User: The target is the divalent cation tolerance protein CutA1 from Verrucomicrobiota: MPESDDLYICWTTVSDQEEAELLADQIIQSKLAACVQIDSPIISVYRWQGKIEKDPEVRICINALESSIGRLESFVHEHHPYDTPKWVCAKAEKVSEKYLKWANEVCNLRGFI

The starting minibinder is: VTRAELRASLSDEEQLRLRNLFRILAKRALRARGGESTPRAYRRLVRYFEERAAERGVLDLEARQALYRRLARRLMQ

Predicted starting complex, target first:
Amino acid sequence: MPESDDLYICWTTVSDQEEAELLADQIIQSKLAACVQIDSPIISVYRWQGKIEKDPEVRICINALESSIGRLESFVHEHHPYDTPKWVCAKAEKVSEKYLKWANEVCNLRGFI
Amino acid sequence: VTRAELRASLSDEEQLRLRNLFRILAKRALRARGGESTPRAYRRLVRYFEERAAERGVLDLEARQALYRRLARRLMQ
């Protein structure tokens, strides 16, 4: 029974800045996360079908409450451009009380739209 | 028109709808050709669609969606 909602840090990557901004906006507007950080472009290096691929990507870091993780994961996979997107989450062992309180407030805001 | 002008011609909401369509069409087209939507394949396909729209000056959202559906169908054949 979650009386206090733990914070998770979740990562995915997309193809470019515009895709990252649109996905981040959707996540925030849906109150699925408290904050989304969009990194400078990176190079992802990975093996795929016998070859080593090197592709430019944009990394997205998401701070989300534990109670929202299931919906967030489903949302990201449904709206993700790739068939096998990166999705890695880590539970934050320590979160400042002020930050966690703020995260709870913004994820539970009532909108008139 | 340029790809930048194409993107500037749409509101944020319209861009989101178009990006959702890209995602669906890209996955279908790439799967039909025996592949997957990978970072490289997706980026190349989005560029292809946008270049075709830019060449034709198709700024209207619905017209662009129709064009992209036609392009995707051709790739699946």

How does it sit on the target?

Expert: It has no reliably predicted placement, so no contacts can be assigned. All structures and outcomes here are computed rather than measured, with designs ranked by their modelled interfaces.

User: The first round pairs Arg7Lys in the binder's first helix with Arg23Asp in its second. What happens?

Expert: The pair ranks lower, and the start remains the current lead. Neither design has a dependable pose, so contacts cannot explain the drop or separate the substitutions.

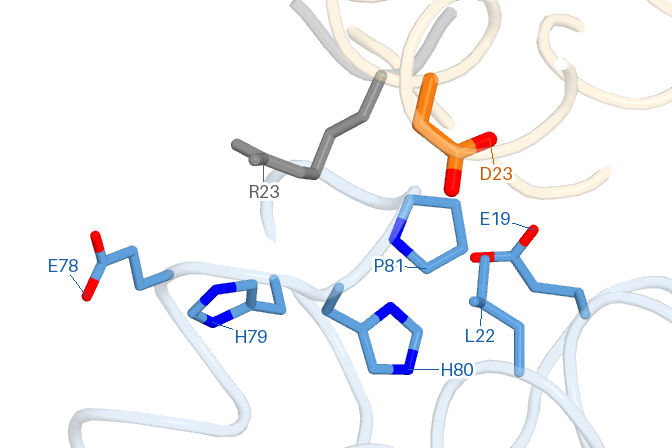
Binder substitution Arg23Asp, with the old side chain gray, the new one orange, and target residues including Glu78, His79 and Pro81 blue. The close-ups each come from a single predicted structure, whose polar contacts are dashed; the discussion ignores those that don't recur across predictions.

User: What about Asp12Arg, in the second helix?

Expert: It scores above the start and becomes the current lead. The binder now has a defined pose, with Arg12 lying against target Leu22 and forming a salt bridge to target Asp25. Replacing a negative charge with a positive one probably turns repulsion into attraction.

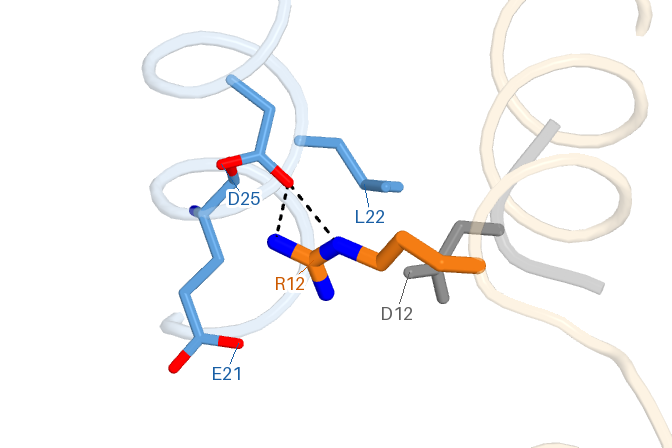
Asp12Arg beside target Glu21, Leu22 and Asp25.

User: With Arg12 in place, how does the loop substitution Ser37Ile fare?

Expert: Binder Ser37 hydrogen bonds to the backbone of target Pro81, rests against Tyr82, and uses its own backbone to bond with target Asp83. Computed binding goes down with isoleucine. The pose becomes uncertain, perhaps because the branched hydrocarbon has no hydroxyl to offer Pro81.

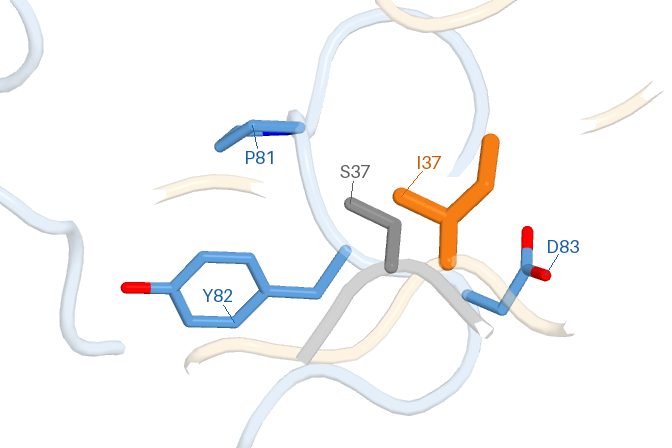
Ser37Ile with target Pro81, Tyr82 and Asp83.

User: And Pro39Val, in the binder's third helix?

Expert: The proline sits against target Glu57 and Tyr82. Valine ranks far lower, and the binder loses its clear placement. Proline's ring restricts the backbone, so it may both shape this end of the helix and fit the target surface.

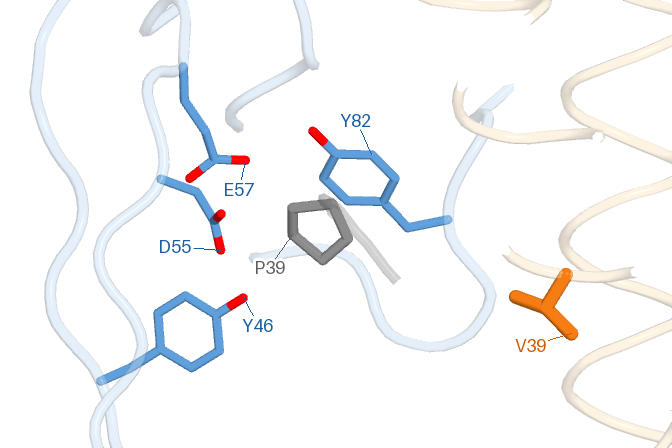
Pro39Val laid onto the earlier design's pose, with target Tyr46, Asp55, Glu57 and Tyr82.

User: What does Arg19Glu do in the second helix?

Expert: Binder Arg19 forms a salt bridge with target Glu19 and leans on target Leu22. Reversing its charge is predicted to destabilize the complex greatly. No trustworthy pose remains, plausibly because a carboxylate now faces an acidic surface.

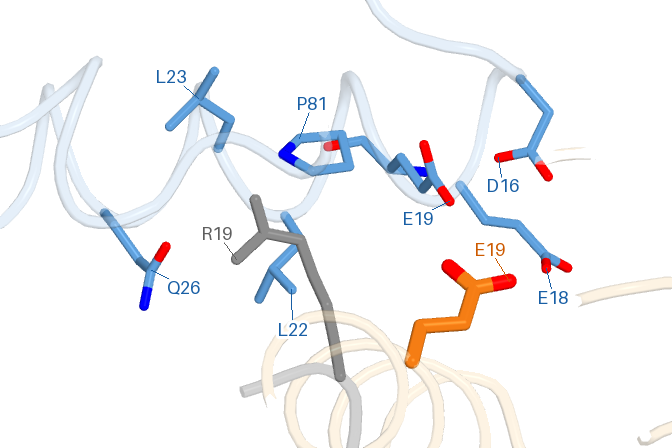
Arg19Glu among target residues including Asp16, Glu18, Glu19 and Leu22.

User: How about Ser37Gln?

Expert: The serine holds the binder's loop against target Pro81, Tyr82 and Asp83. Glutamine scores far below the current lead and leaves the placement unresolved. Although polar, it probably reaches too far to reproduce serine's close hydrogen bond.

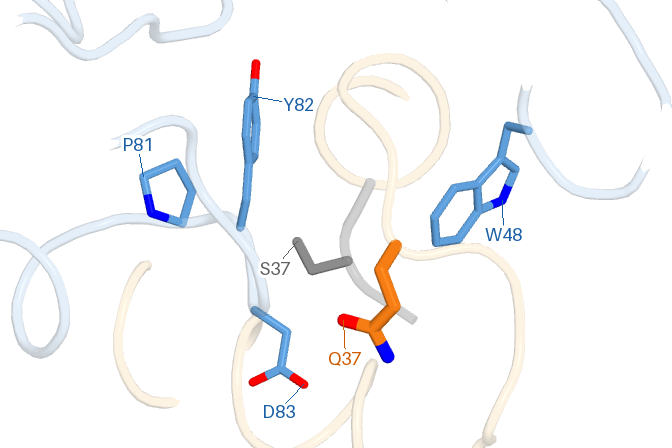
Ser37Gln with target Trp48, Pro81, Tyr82 and Asp83.

User: What comes of Pro39Ala?

Expert: This removes the ring that meets target Glu57 and Tyr82. Computed binding goes down sharply, and the model cannot settle on a pose. Alanine is small and suits helices, which suggests that those qualities cannot replace proline's shape.

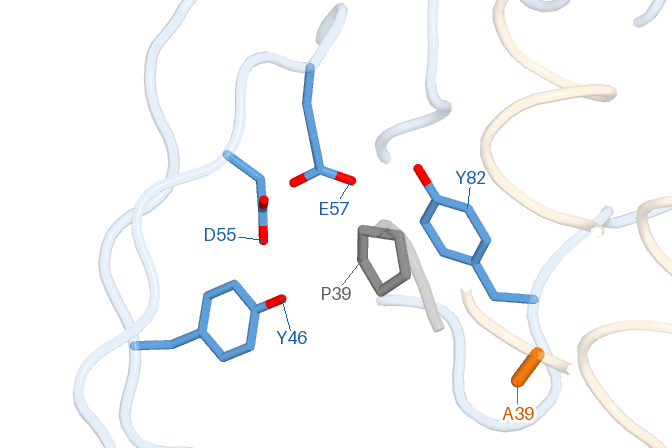
Pro39Ala overlaid on the earlier design's pose, near target Tyr46, Asp55, Glu57 and Tyr82.

User: And Gly35Ile, in the binder's loop?

Expert: The glycine has no consistent target contact. Isoleucine ranks higher and joins Arg12 in the current lead, although it only grazes target Asp83.

Elsewhere, binder Asn20 gains packing against target Leu22 and a hydrogen bond to target Gln26, which binder Leu16 stops touching. Binder Arg23 moves its hydrogen bond from the backbone of target Glu78 to that of His79 and loses contact with His80. A less flexible loop may adjust how the binder sits, but the contacts give no firm explanation.

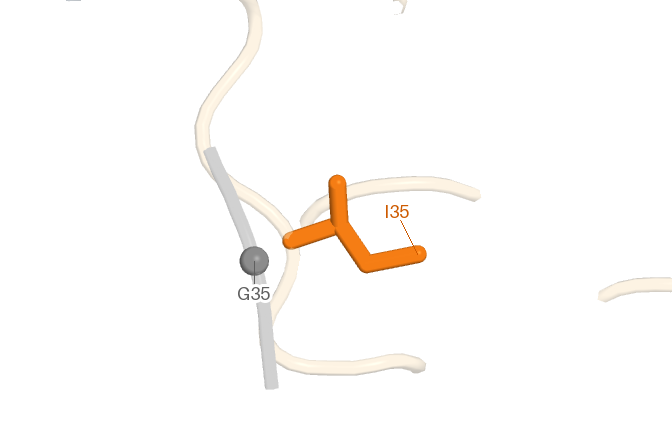
Gly35Ile, with no target residue close enough to be drawn.

User: The next round combines Lys27Ile and Arg31Lys in the second helix. How does it compare?

Expert: Binder Lys27 hydrogen bonds to the backbone of target His80 and touches Pro81, while binder Arg31 has no regular partner. The pair scores below the current lead. Ile27 keeps the packing but loses the hydrogen bond, and Lys31 remains unengaged. The missing bond is a likely cause, though neither substitution is tested alone.

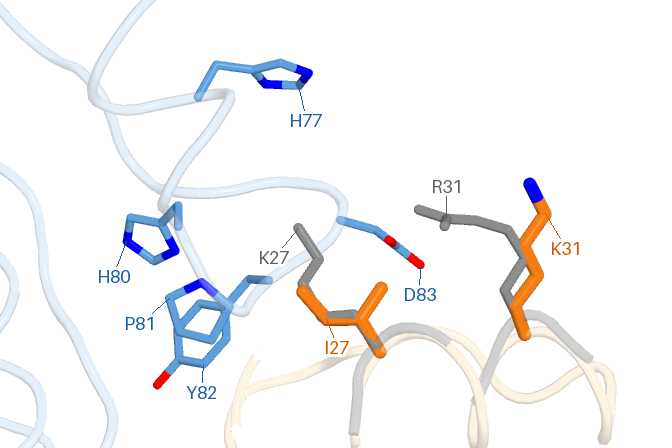
Lys27Ile and Arg31Lys with target residues including His80, Pro81 and Asp83.

User: What about Ser37Arg together with Arg43Tyr?

Expert: Binder Ser37 bonds to target Pro81 and Asp83, while Arg43, in the binder's third helix, forms a salt bridge with target Asp55 and touches Pro56. This variant ranks far lower and has no dependable placement. Crowding at the loop, loss of the salt bridge, or both could be responsible.

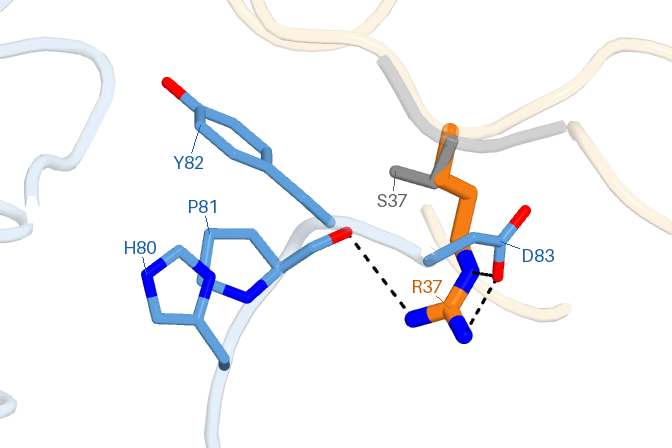
Ser37Arg beside target His80, Pro81, Tyr82 and Asp83.

User: How does Arg23Thr do?

Expert: Binder Arg23 lies along target His79 and Pro81 and hydrogen bonds to the His79 backbone. Threonine is predicted to destabilize the complex markedly, leaving the pose uncertain. Its short side chain probably cannot span the distance that arginine covers.

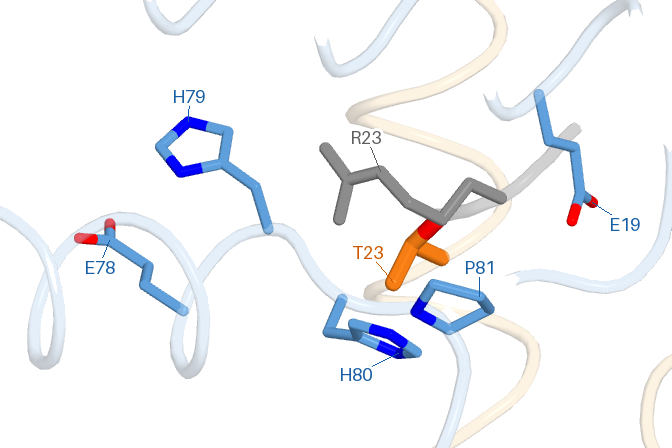
Arg23Thr with target Glu19 and Glu78 through Pro81.

User: And Glu51Asp, in the third helix?

Expert: Binder Glu51 makes no lasting contact with the target. The variant ranks about level with the current lead and is not carried forward. Asp51 is also unengaged, and binder Arg43 loses its packing against target Asp55. Keeping the same charge outside the interface presumably changes little.

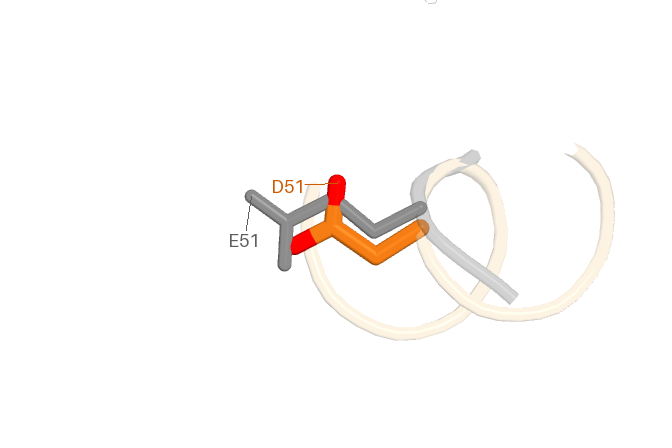
Glu51Asp, with no target residue near enough to show.

User: What happens with Pro39Ile?

Expert: In the current lead, this proline nestles against target Asp55, Glu57 and Tyr82. Isoleucine scores far below it, with no reliable pose. Since valine and alanine fare similarly, the position seems to need proline's ring geometry more than a hydrophobic side chain of any particular size.

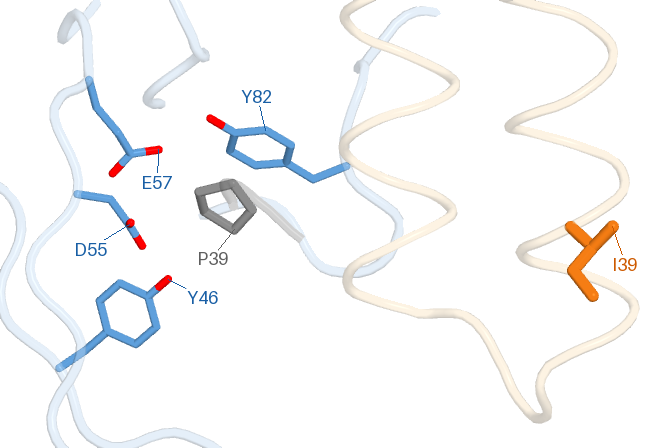
Pro39Ile placed on the earlier design's pose, with target Tyr46, Asp55, Glu57 and Tyr82.

User: How about Arg19His?

Expert: Binder Arg19 now forms salt bridges with target Asp16, Glu18 and Glu19 and touches Leu22. Computed binding goes down steeply. Histidine hydrogen bonds to target Glu19 and still meets Leu22, but the salt bridges disappear.

Binder Asn20 also leaves target Leu22, while binder Arg7, Leu16 and Arg23 pick up contacts with target Glu18, Gln26 and Glu78, respectively. Histidine is shorter and mostly neutral, so this result, like that for glutamate, suggests that the acidic cluster favors a long, positive side chain.

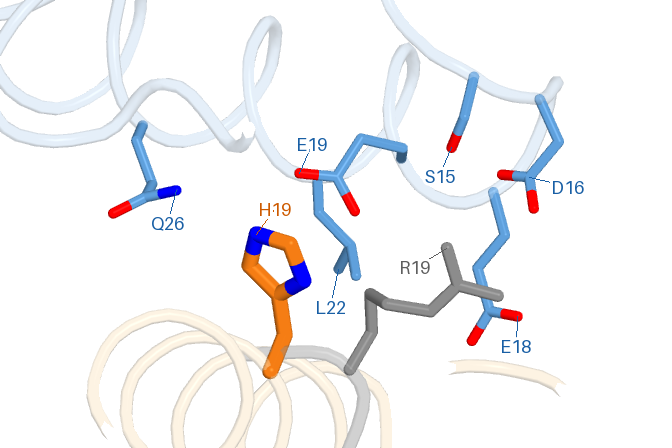
Arg19His among target residues including Asp16, Glu18, Glu19 and Leu22.

User: What does Ser37Val do?

Expert: It replaces the hydroxyl that bonds to the backbone of target Pro81, and it ranks lower. Valine rests against target Tyr82 and Asp83 and keeps the backbone's bonds to Asp83, which also gains a salt bridge from binder Arg31. The Pro81 bond is gone, however. Taken together, the variants here suggest a need for both small size and a hydrogen bond donor.

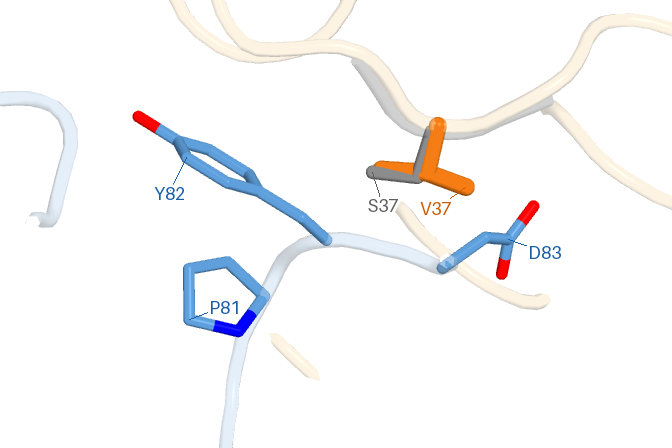
Ser37Val next to target Pro81, Tyr82 and Asp83.

User: And Arg23Asn?

Expert: The arginine reaches target Pro81 and the backbone of His79. Asparagine scores far below the current lead, and its placement is unclear. Like threonine, it can donate hydrogen bonds, so what is missing is probably arginine's length, its charge, or both.

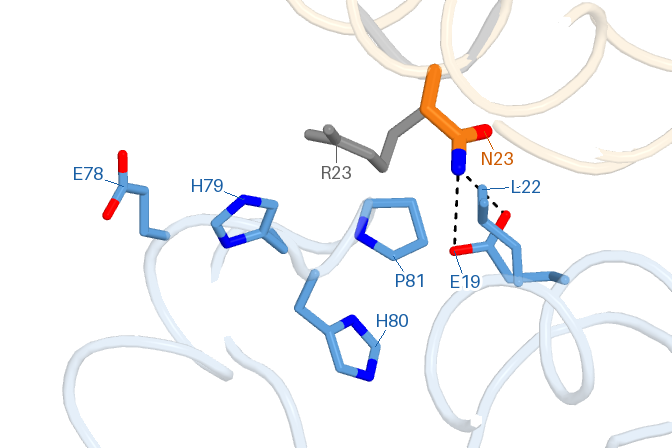
Arg23Asn with target residues including Glu78, His79, His80 and Pro81.

User: How does Arg7Lys fare alongside Gln15Arg, in the second helix?

Expert: Binder Arg7 and Gln15 each only brush target Glu18. Computed binding goes up, and both substitutions enter the current lead. Arg15 lies against Glu18 and forms a salt bridge with it, while Lys7 has no persistent contact. That bridge is a plausible reason for the gain, though no variant isolates either substitution.

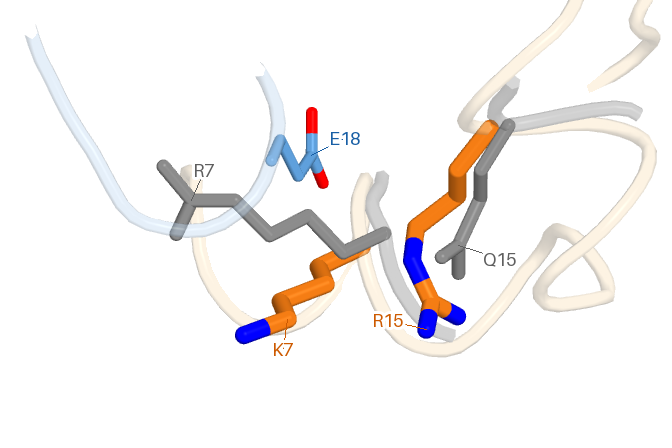
Gln15Arg and Arg7Lys with target Glu18.

User: Which design ranks highest overall?

Expert: The one carrying Arg7Lys, Asp12Arg, Gln15Arg and Gly35Ile, which scores far above the start and has a confidently predicted interface.

Its sequence is: VTRAELKASLSREERLRLRNLFRILAKRALRARGIESTPRAYRRLVRYFEERAAERGVLDLEARQALYRRLARRLMQ

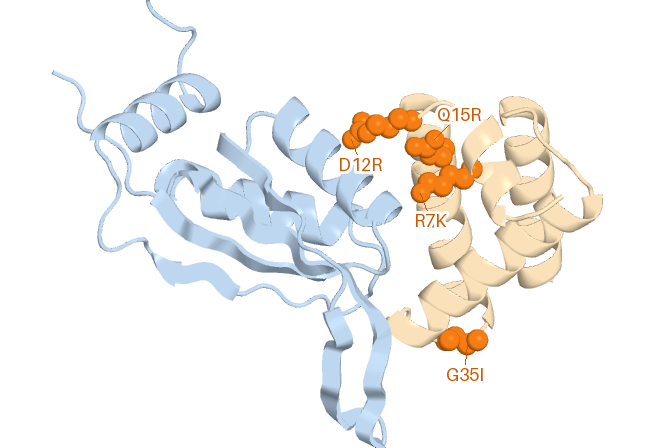
The whole final complex, with the target pale blue, the binder pale orange, and side chains that differ from the start as orange spheres.

User: What does this target want from a binder?

Expert: The predictions favor long, positive side chains along the binder's second helix. Arg12 pairs with target Glu21 and Asp25, Arg15 with target Glu18, and Arg19 with target Asp16, Glu18 and Glu19, while binder Leu16 and Asn20 cover target Leu22. Further along, binder Arg23 and Lys27 reach the target backbone at His79 and His80.

They also favor a close fit around target Tyr82, with a small hydroxyl at binder Ser37 and a rigid ring at binder Pro39. Isoleucine is preferred to glycine at binder position 35, possibly for indirect reasons. Binder Glu36, Thr38, Arg40 and Tyr42 add modelled contacts, but no round varies them.

The changes to avoid, according to the predictions, are acidic residues at binder positions 12 and 19, shorter or uncharged replacements for Arg19 and Arg23, bulkier residues at Ser37, and loss of Pro39. Keeping binder Lys27 and Arg43 also looks prudent, although that evidence comes only from paired substitutions.